Designing a helical minibinder for a mycobacterial MmpS family protein

This site asks a binder to cover exposed β-strands where valines lie close to acidic and polar side chains, burying hydrocarbon without stranding charges away from water. The target is an MmpS family membrane protein from Mycobacteriaceae, possibly a single domain of it. Structures are modelled, and every verdict comes from a predicted interface score, with no affinity measured.

Target sequence: MAAVGLVVISSGGDDDRYDSHRTVVTYSVTGAAESVELVYQSADGEVHVQTVPLPWGETVTLEGEDAYFEVSAQTTDGSDQELACRVITYGTTLVEDRTVGGSVSCDGRVNGQ

Starting binder: PSLRAEILIALLKIVARLPNVDERRIRRIVRSVLERARDDEFRVVSFLGRQVIRRLERKLEQQ

Folding the sequences together gives this model.
Amino acid sequence: MAAVGLVVISSGGDDDRYDSHRTVVTYSVTGAAESVELVYQSADGEVHVQTVPLPWGETVTLEGEDAYFEVSAQTTDGSDQELACRVITYGTTLVEDRTVGGSVSCDGRVNGQ
Amino acid sequence: PSLRAEILIALLKIVARLPNVDERRIRRIVRSVLERARDDEFRVVSFLGRQVIRRLERKLEQQ
């Protein structure tokens, strides 16, 4: 790596726009809590932070050969209620998790299985 | 608490878009900002602090 992290002014704009790889994923968060604070990633590394009621879902298109996905959530009231997350592409679940401590995270790479 | 949350959201967005992370830069960020955010009394601030730390850890694992 010749230019290691010294200047990243246009690094986000160097994504491959040849339509070489796009992956449609669906994030899902469910559970007993009325609402959660959540973070999820969409195209071009864009990150969204929201407070939303459950159940919650969002479909995004990720770009890149091995795109990173993430959804993380926690209860707004601090309760230890059960939460579950799932990331789905083309009818196939890439990752799912369930916790009983009031927070849950699902992340990975689309080709890293 | 809303200002602290806005700063953490901005940091999270910056970290998410970085192609690589420098371990020395991470140690500086974690010590000076993120450990205090993780222990913040407001739940949204501590949540966001944990998410920045999580994202930095994921990037280090992949480099």

The 63-residue binder lays helix 3 across the strands, while helix 1 meets the target around Val47 and Val49. Mutations always refer to the binder. Each design is compared with the parent sequence, the best so far, which changes only when a design surpasses it.

The combination of p.Leu12Met and p.Arg54His is computed to be unfavorable. In helix 1, Met12 keeps leucine's contact with target Val47 and adds Val39. In helix 3, Arg54 forms salt bridges with target Glu70 and Asp107, which the shorter, mostly neutral histidine only grazes. Losing those bridges is a plausible cost, though the two mutations are not separated.

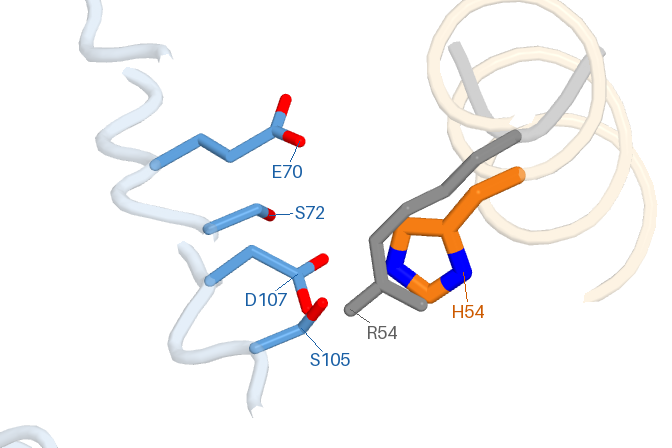
Close-up of p.Arg54His near Glu70, Ser72, Ser105 and Asp107, with the old side chain gray, the new one orange and target residues blue. These views use one predicted model apiece and draw its polar contacts as dashes; only those that persist from model to model count as bonds in the text.

On its own, p.Arg54Glu is inferior by the score. Both salt bridges disappear and the glutamate finds no lasting partner, although binder Arg58 picks up target Glu70. A negative charge probably suits the space between two carboxylates poorly.

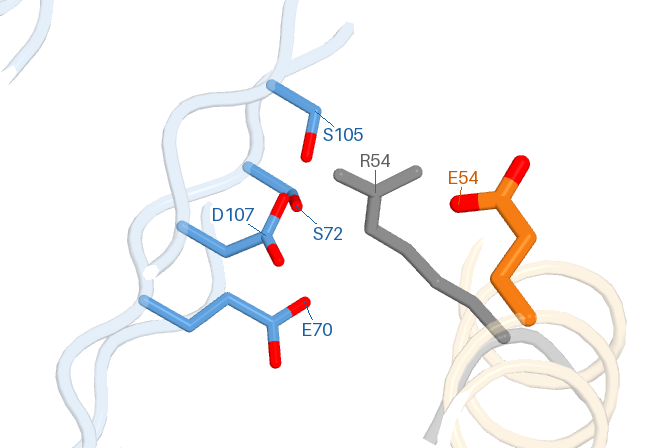
The p.Arg54Glu mutation beside target Glu70, Ser72, Ser105 and Asp107.

The mutation p.Leu12Ile is computed to be unfavorable. Leucine rests against target Val47, whereas the isoleucine design cannot be placed reliably on the target. Branching at the β-carbon may disturb helix 1 or its fit, but there are no dependable contacts to confirm this.

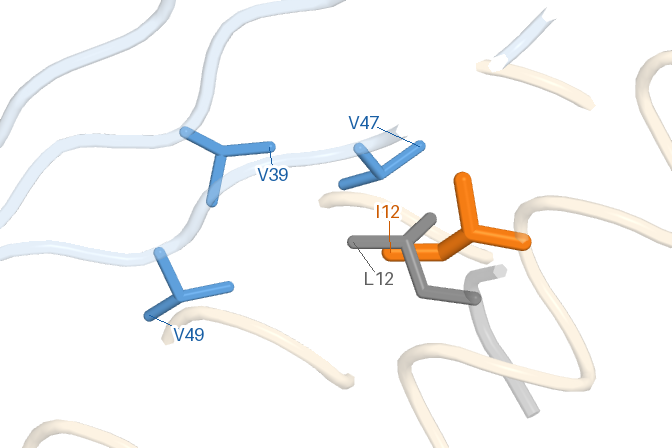
The p.Leu12Ile mutation with target Val39, Val47 and Val49.

With p.Arg55Leu, the score is essentially unchanged. This helix 3 arginine hydrogen-bonds to target Gln41, lies against Tyr68 and pairs with Glu70, and leucine merely brushes them. A new contact between binder Ala16 and target Gly45 may compensate. The parent sequence keeps arginine.

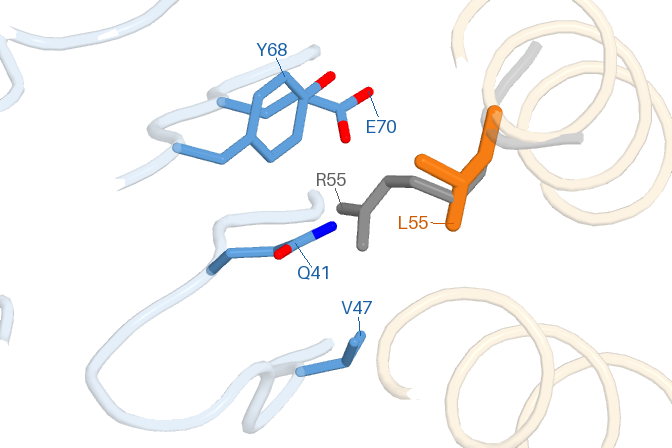
The p.Arg55Leu mutation with target Gln41, Val47, Tyr68 and Glu70.

Together, p.Gln51Phe and p.Arg54Gln are far inferior by the score, and the model finds no trustworthy binding arrangement. The helix 3 side chains replaced supply a hydrogen bond to target Ser72 and the bridges to Glu70 and Asp107. Added bulk, lost charge or both could be responsible.

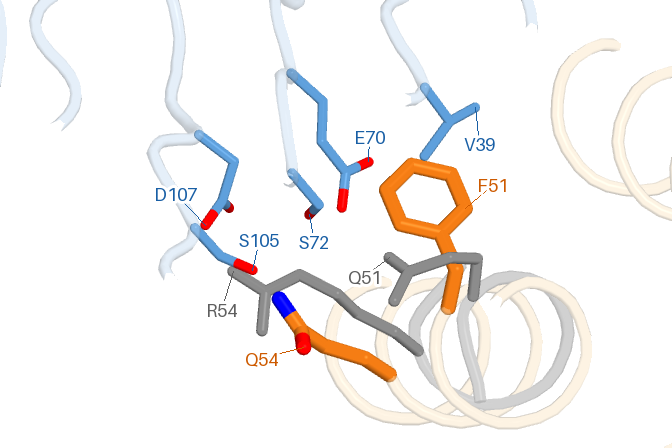
The p.Gln51Phe and p.Arg54Gln mutations near target Val39, Glu70, Ser72, Ser105 and Asp107.

The mutation p.Val44Phe is computed to be favorable and enters the parent sequence. From helix 3, valine reaches only target Glu37, while phenylalanine also covers Val49, probably burying more nonpolar surface. Further along the helix, Arg58 gains contact with target Tyr68.

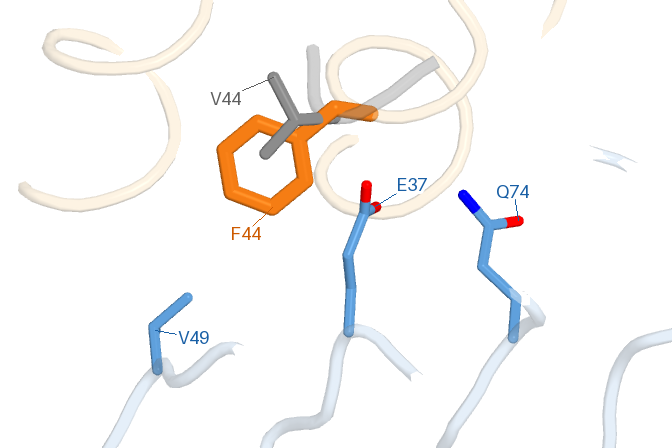
The p.Val44Phe mutation with target Glu37, Val49 and Gln74.

In helix 2, p.Val33Ile makes no clear difference and is not retained. Neither side chain has a persistent target contact, so the extra carbon has little apparent bearing on the interface.

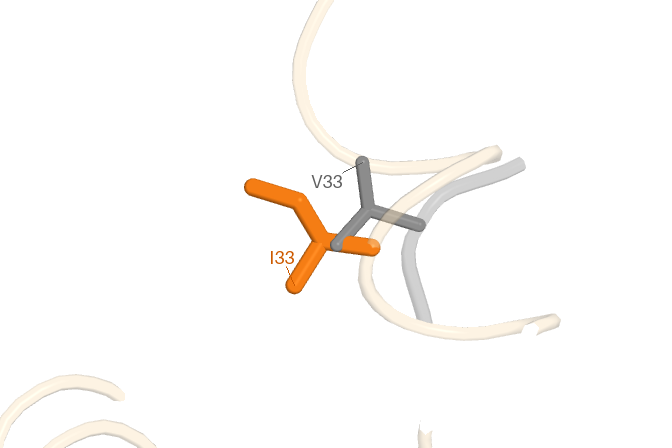
The p.Val33Ile mutation, with no target residue near enough to draw.

The p.Leu48Ile design is level with the parent sequence, which keeps leucine. This helix 3 residue now only skims target Val49, and isoleucine skims Val39 and Val49. Such loose packing seems to accept either shape.

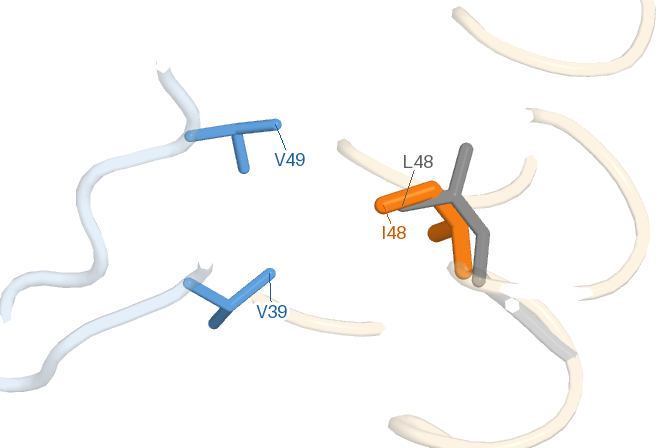
The p.Leu48Ile mutation beside target Val39 and Val49.

The pair p.Leu3Pro and p.Gln51Ser is computed to be strongly favorable, and both are carried forward. Position 3, at the start of helix 1, stays clear of the target. Ser51 hydrogen-bonds to target Glu70 in place of glutamine's partner, Ser72. Binder Arg54 takes over Ser72 while giving up its Asp107 bridge, and Arg43 gains a hydrogen bond to target Thr75. The smaller serine may let its neighbors settle better, but an indirect effect of proline cannot be excluded.

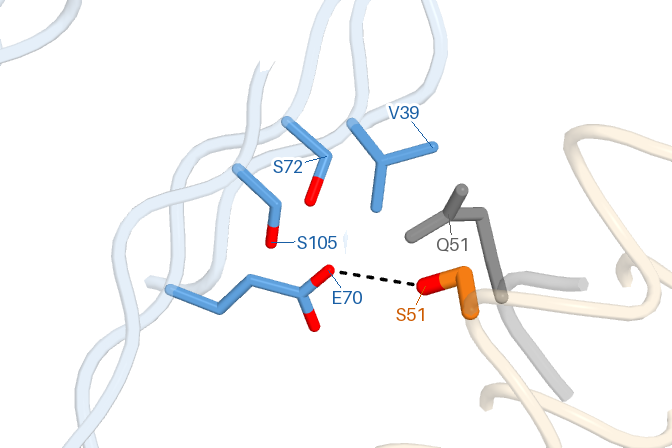
The p.Gln51Ser mutation with target Val39, Glu70, Ser72 and Ser105.

By the score, p.Phe47Gln is far inferior. The helix 3 phenylalanine spans two target strands, covering Glu37, Leu38 and Val39 on one and Ser72, Ala73 and Gln74 on the other. With glutamine, no reliable complex emerges, suggesting that a flexible amide cannot replace this broad nonpolar ring.

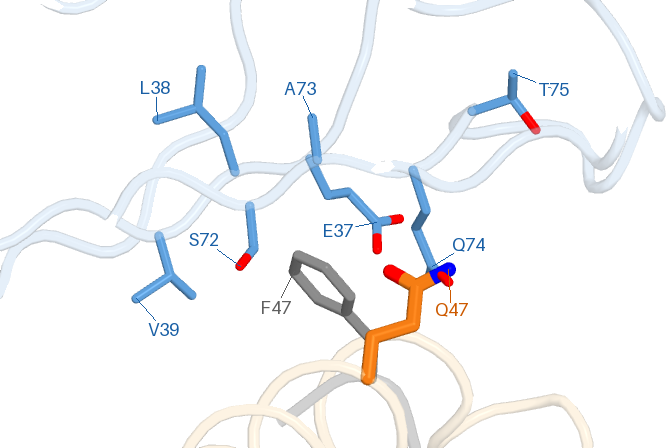
The p.Phe47Gln variant laid onto the earlier design's pose, near target Glu37 to Val39 and Ser72 to Thr75.

A design with p.Glu23Ile, p.Arg50Asp and p.Glu57Arg is superior by the score and becomes the parent sequence. Position 23 in helix 2 and position 57 in helix 3 remain out of contact, and Asp50 drops arginine's faint touch on target Gln74 and Ser103. Binder Arg58 regains packing against Asp107, but the contacts neither explain the gain well nor single out a mutation.

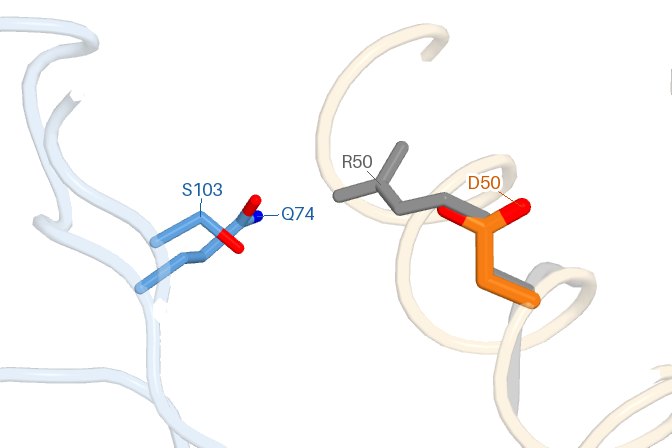
The p.Arg50Asp mutation near target Gln74 and Ser103.

At the end of helix 3, p.Gln62Arg is computed to be neutral, so glutamine stays. Its hydrogen bond to target Arg109 gives way to a salt bridge with Asp66, but the new positive charge also lies against Arg109. Attraction and repulsion may cancel.

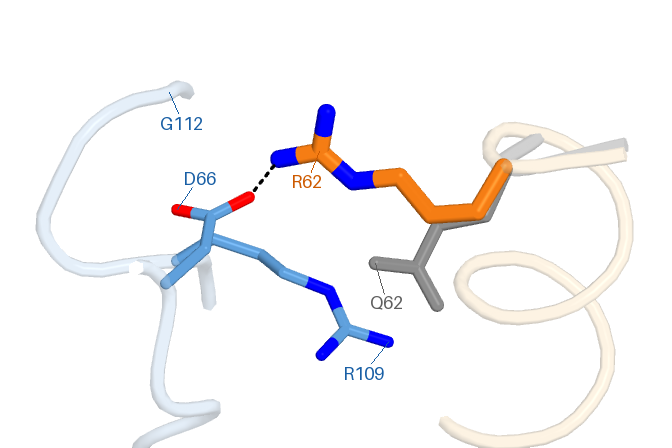
The p.Gln62Arg mutation with target Asp66, Arg109 and Gly112.

The mutation p.Arg43Lys scores about the same as the parent sequence and is not adopted. Early in helix 3, arginine hydrogen-bonds to target Thr75 and the Gly102 backbone. Lysine instead reaches the Gly78 backbone and Asp80, and both keep a main-chain bond to Gln74. These loops appear to offer a long cation alternative partners.

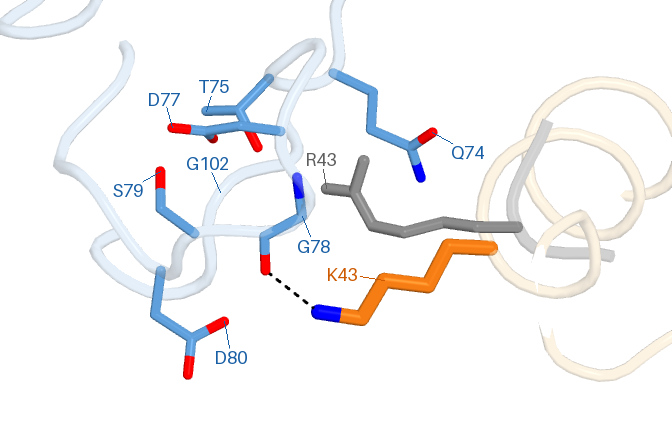
The p.Arg43Lys mutation among target Gln74, Thr75, Gly78, Asp80 and Gly102.

Restoring three starting residues through p.Pro3Leu, p.Phe44Val and p.Ser51Gln is computed to be strongly unfavorable. Position 3 still makes no contact, Val44 falls short of target Val49, and Gln51 reclaims Ser72 while touching Val39. Binder Arg54 loses Ser72 and recovers its Asp107 bridge, and Arg43 loses bonds to target Thr75 and Gly102. This supports the earlier gains as a group without apportioning them.

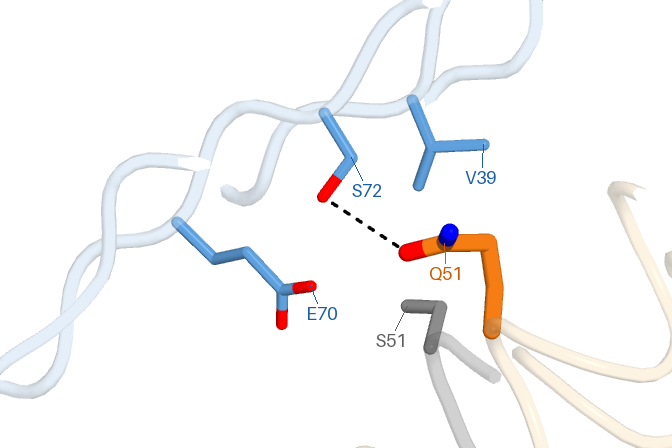
The p.Ser51Gln mutation with target Val39, Glu70 and Ser72.

The combination of p.Ser51Trp, p.Arg54Ala and p.Arg55Lys is far inferior by the score. Tryptophan spreads over target Val39, Tyr40, Glu70, Val71 and Ser72, but Ala54 loses its hold on the target and Lys55 retains only Gln41. Neither position now pairs with Glu70, and the extra packing seems unable to make up for the dismantled polar network.

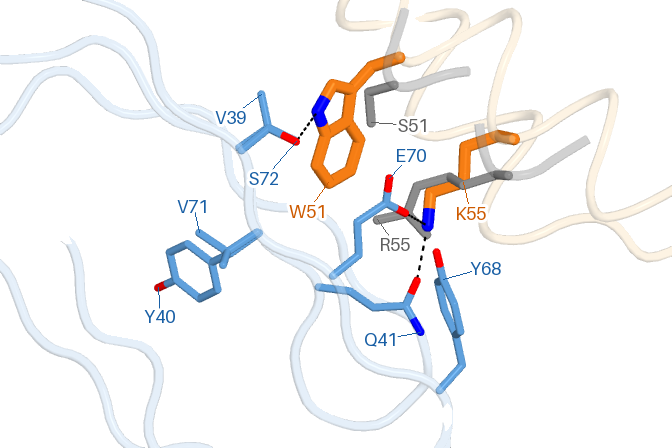
The p.Ser51Trp and p.Arg55Lys mutations with target Val39 to Gln41, Tyr68 and Glu70 to Ser72.

Pairing p.Arg43Ala with p.Ser51Lys is computed to be strongly unfavorable. Alanine keeps the main-chain bond to target Gln74 but gives up the loop contacts. Lys51 leaves Glu70 for Ser72 and Ser105, and binder Arg54 switches its bridge from Glu70 to Asp107. Either the lost loop anchor or crowding near Arg54 could account for the decline.

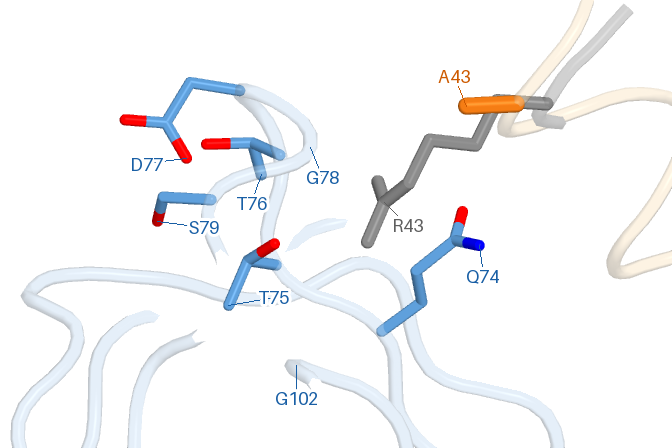
The p.Arg43Ala mutation beside target Gln74 to Ser79 and Gly102.

Applied to the current parent sequence, p.Phe47Gln is again far inferior by the score, with no dependable placement on the target. The mutations adopted since its earlier test do not appear to relieve the need for a ring across the two strands.

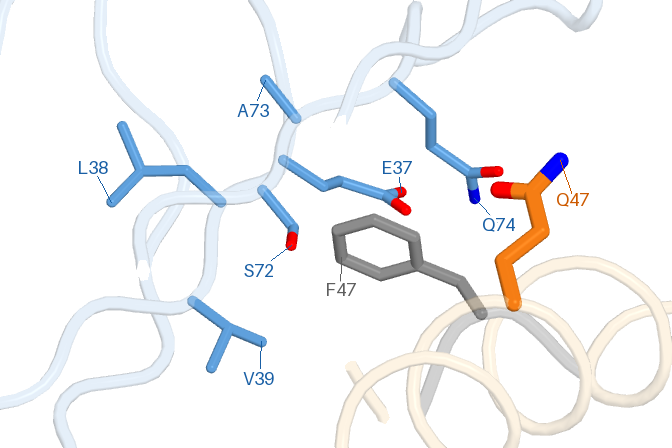
The p.Phe47Gln variant overlaid on the earlier design's pose, with target Glu37 to Val39 and Ser72 to Gln74.

The design carrying p.Ser46Ala and p.Arg55Leu is computed to be unfavorable. Position 46 in helix 3 has no stable target contact either way. Leu55 keeps target Tyr68 but forfeits Gln41 and Glu70. Because p.Arg55Leu alone is neutral in the starting binder, the cost could come from Ala46 or from Arg55 mattering more in this background.

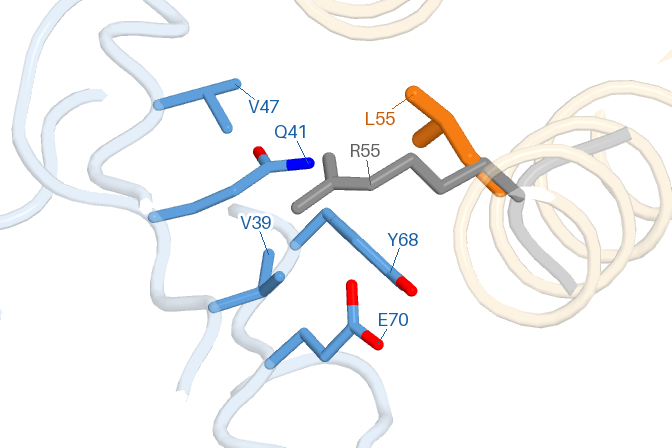
The p.Arg55Leu mutation with target Val39, Gln41, Val47, Tyr68 and Glu70.

The best design carries p.Leu3Pro, p.Glu23Ile, p.Val44Phe, p.Arg50Asp, p.Gln51Ser and p.Glu57Arg. It is far superior to the start by the score, and its interface is predicted with confidence.

Final binder: PSPRAEILIALLKIVARLPNVDIRRIRRIVRSVLERARDDEFRFVSFLGDSVIRRLRRKLEQQ

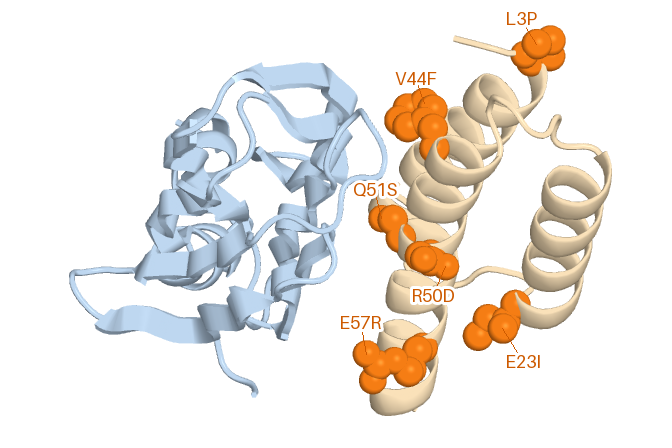
The final complex, with the target pale blue, the binder pale orange and side chains that differ from the start as orange spheres.

The predictions favor a helix 3 that is aromatic over the target's valines and cationic over its carboxylates. Binder Phe47 spans the strands at target Val39 and Ser72, and Phe44 extends the cover to Val49, flanked by Leu48 and by Ile9 and Leu12 of helix 1. Arginines at binder positions 54, 55 and 58 meet target Glu70 and Asp107, with firmer evidence for Arg54 than for Arg55 and no direct test of Arg58. Position 43 accepts arginine or lysine against the loops. A small serine is favored at 51, although that position never changes alone. The predictions argue against glutamine at 47, isoleucine at 12 and loss of positive charge at 54, and, less certainly, against bulky residues at 51 or alanine at 43.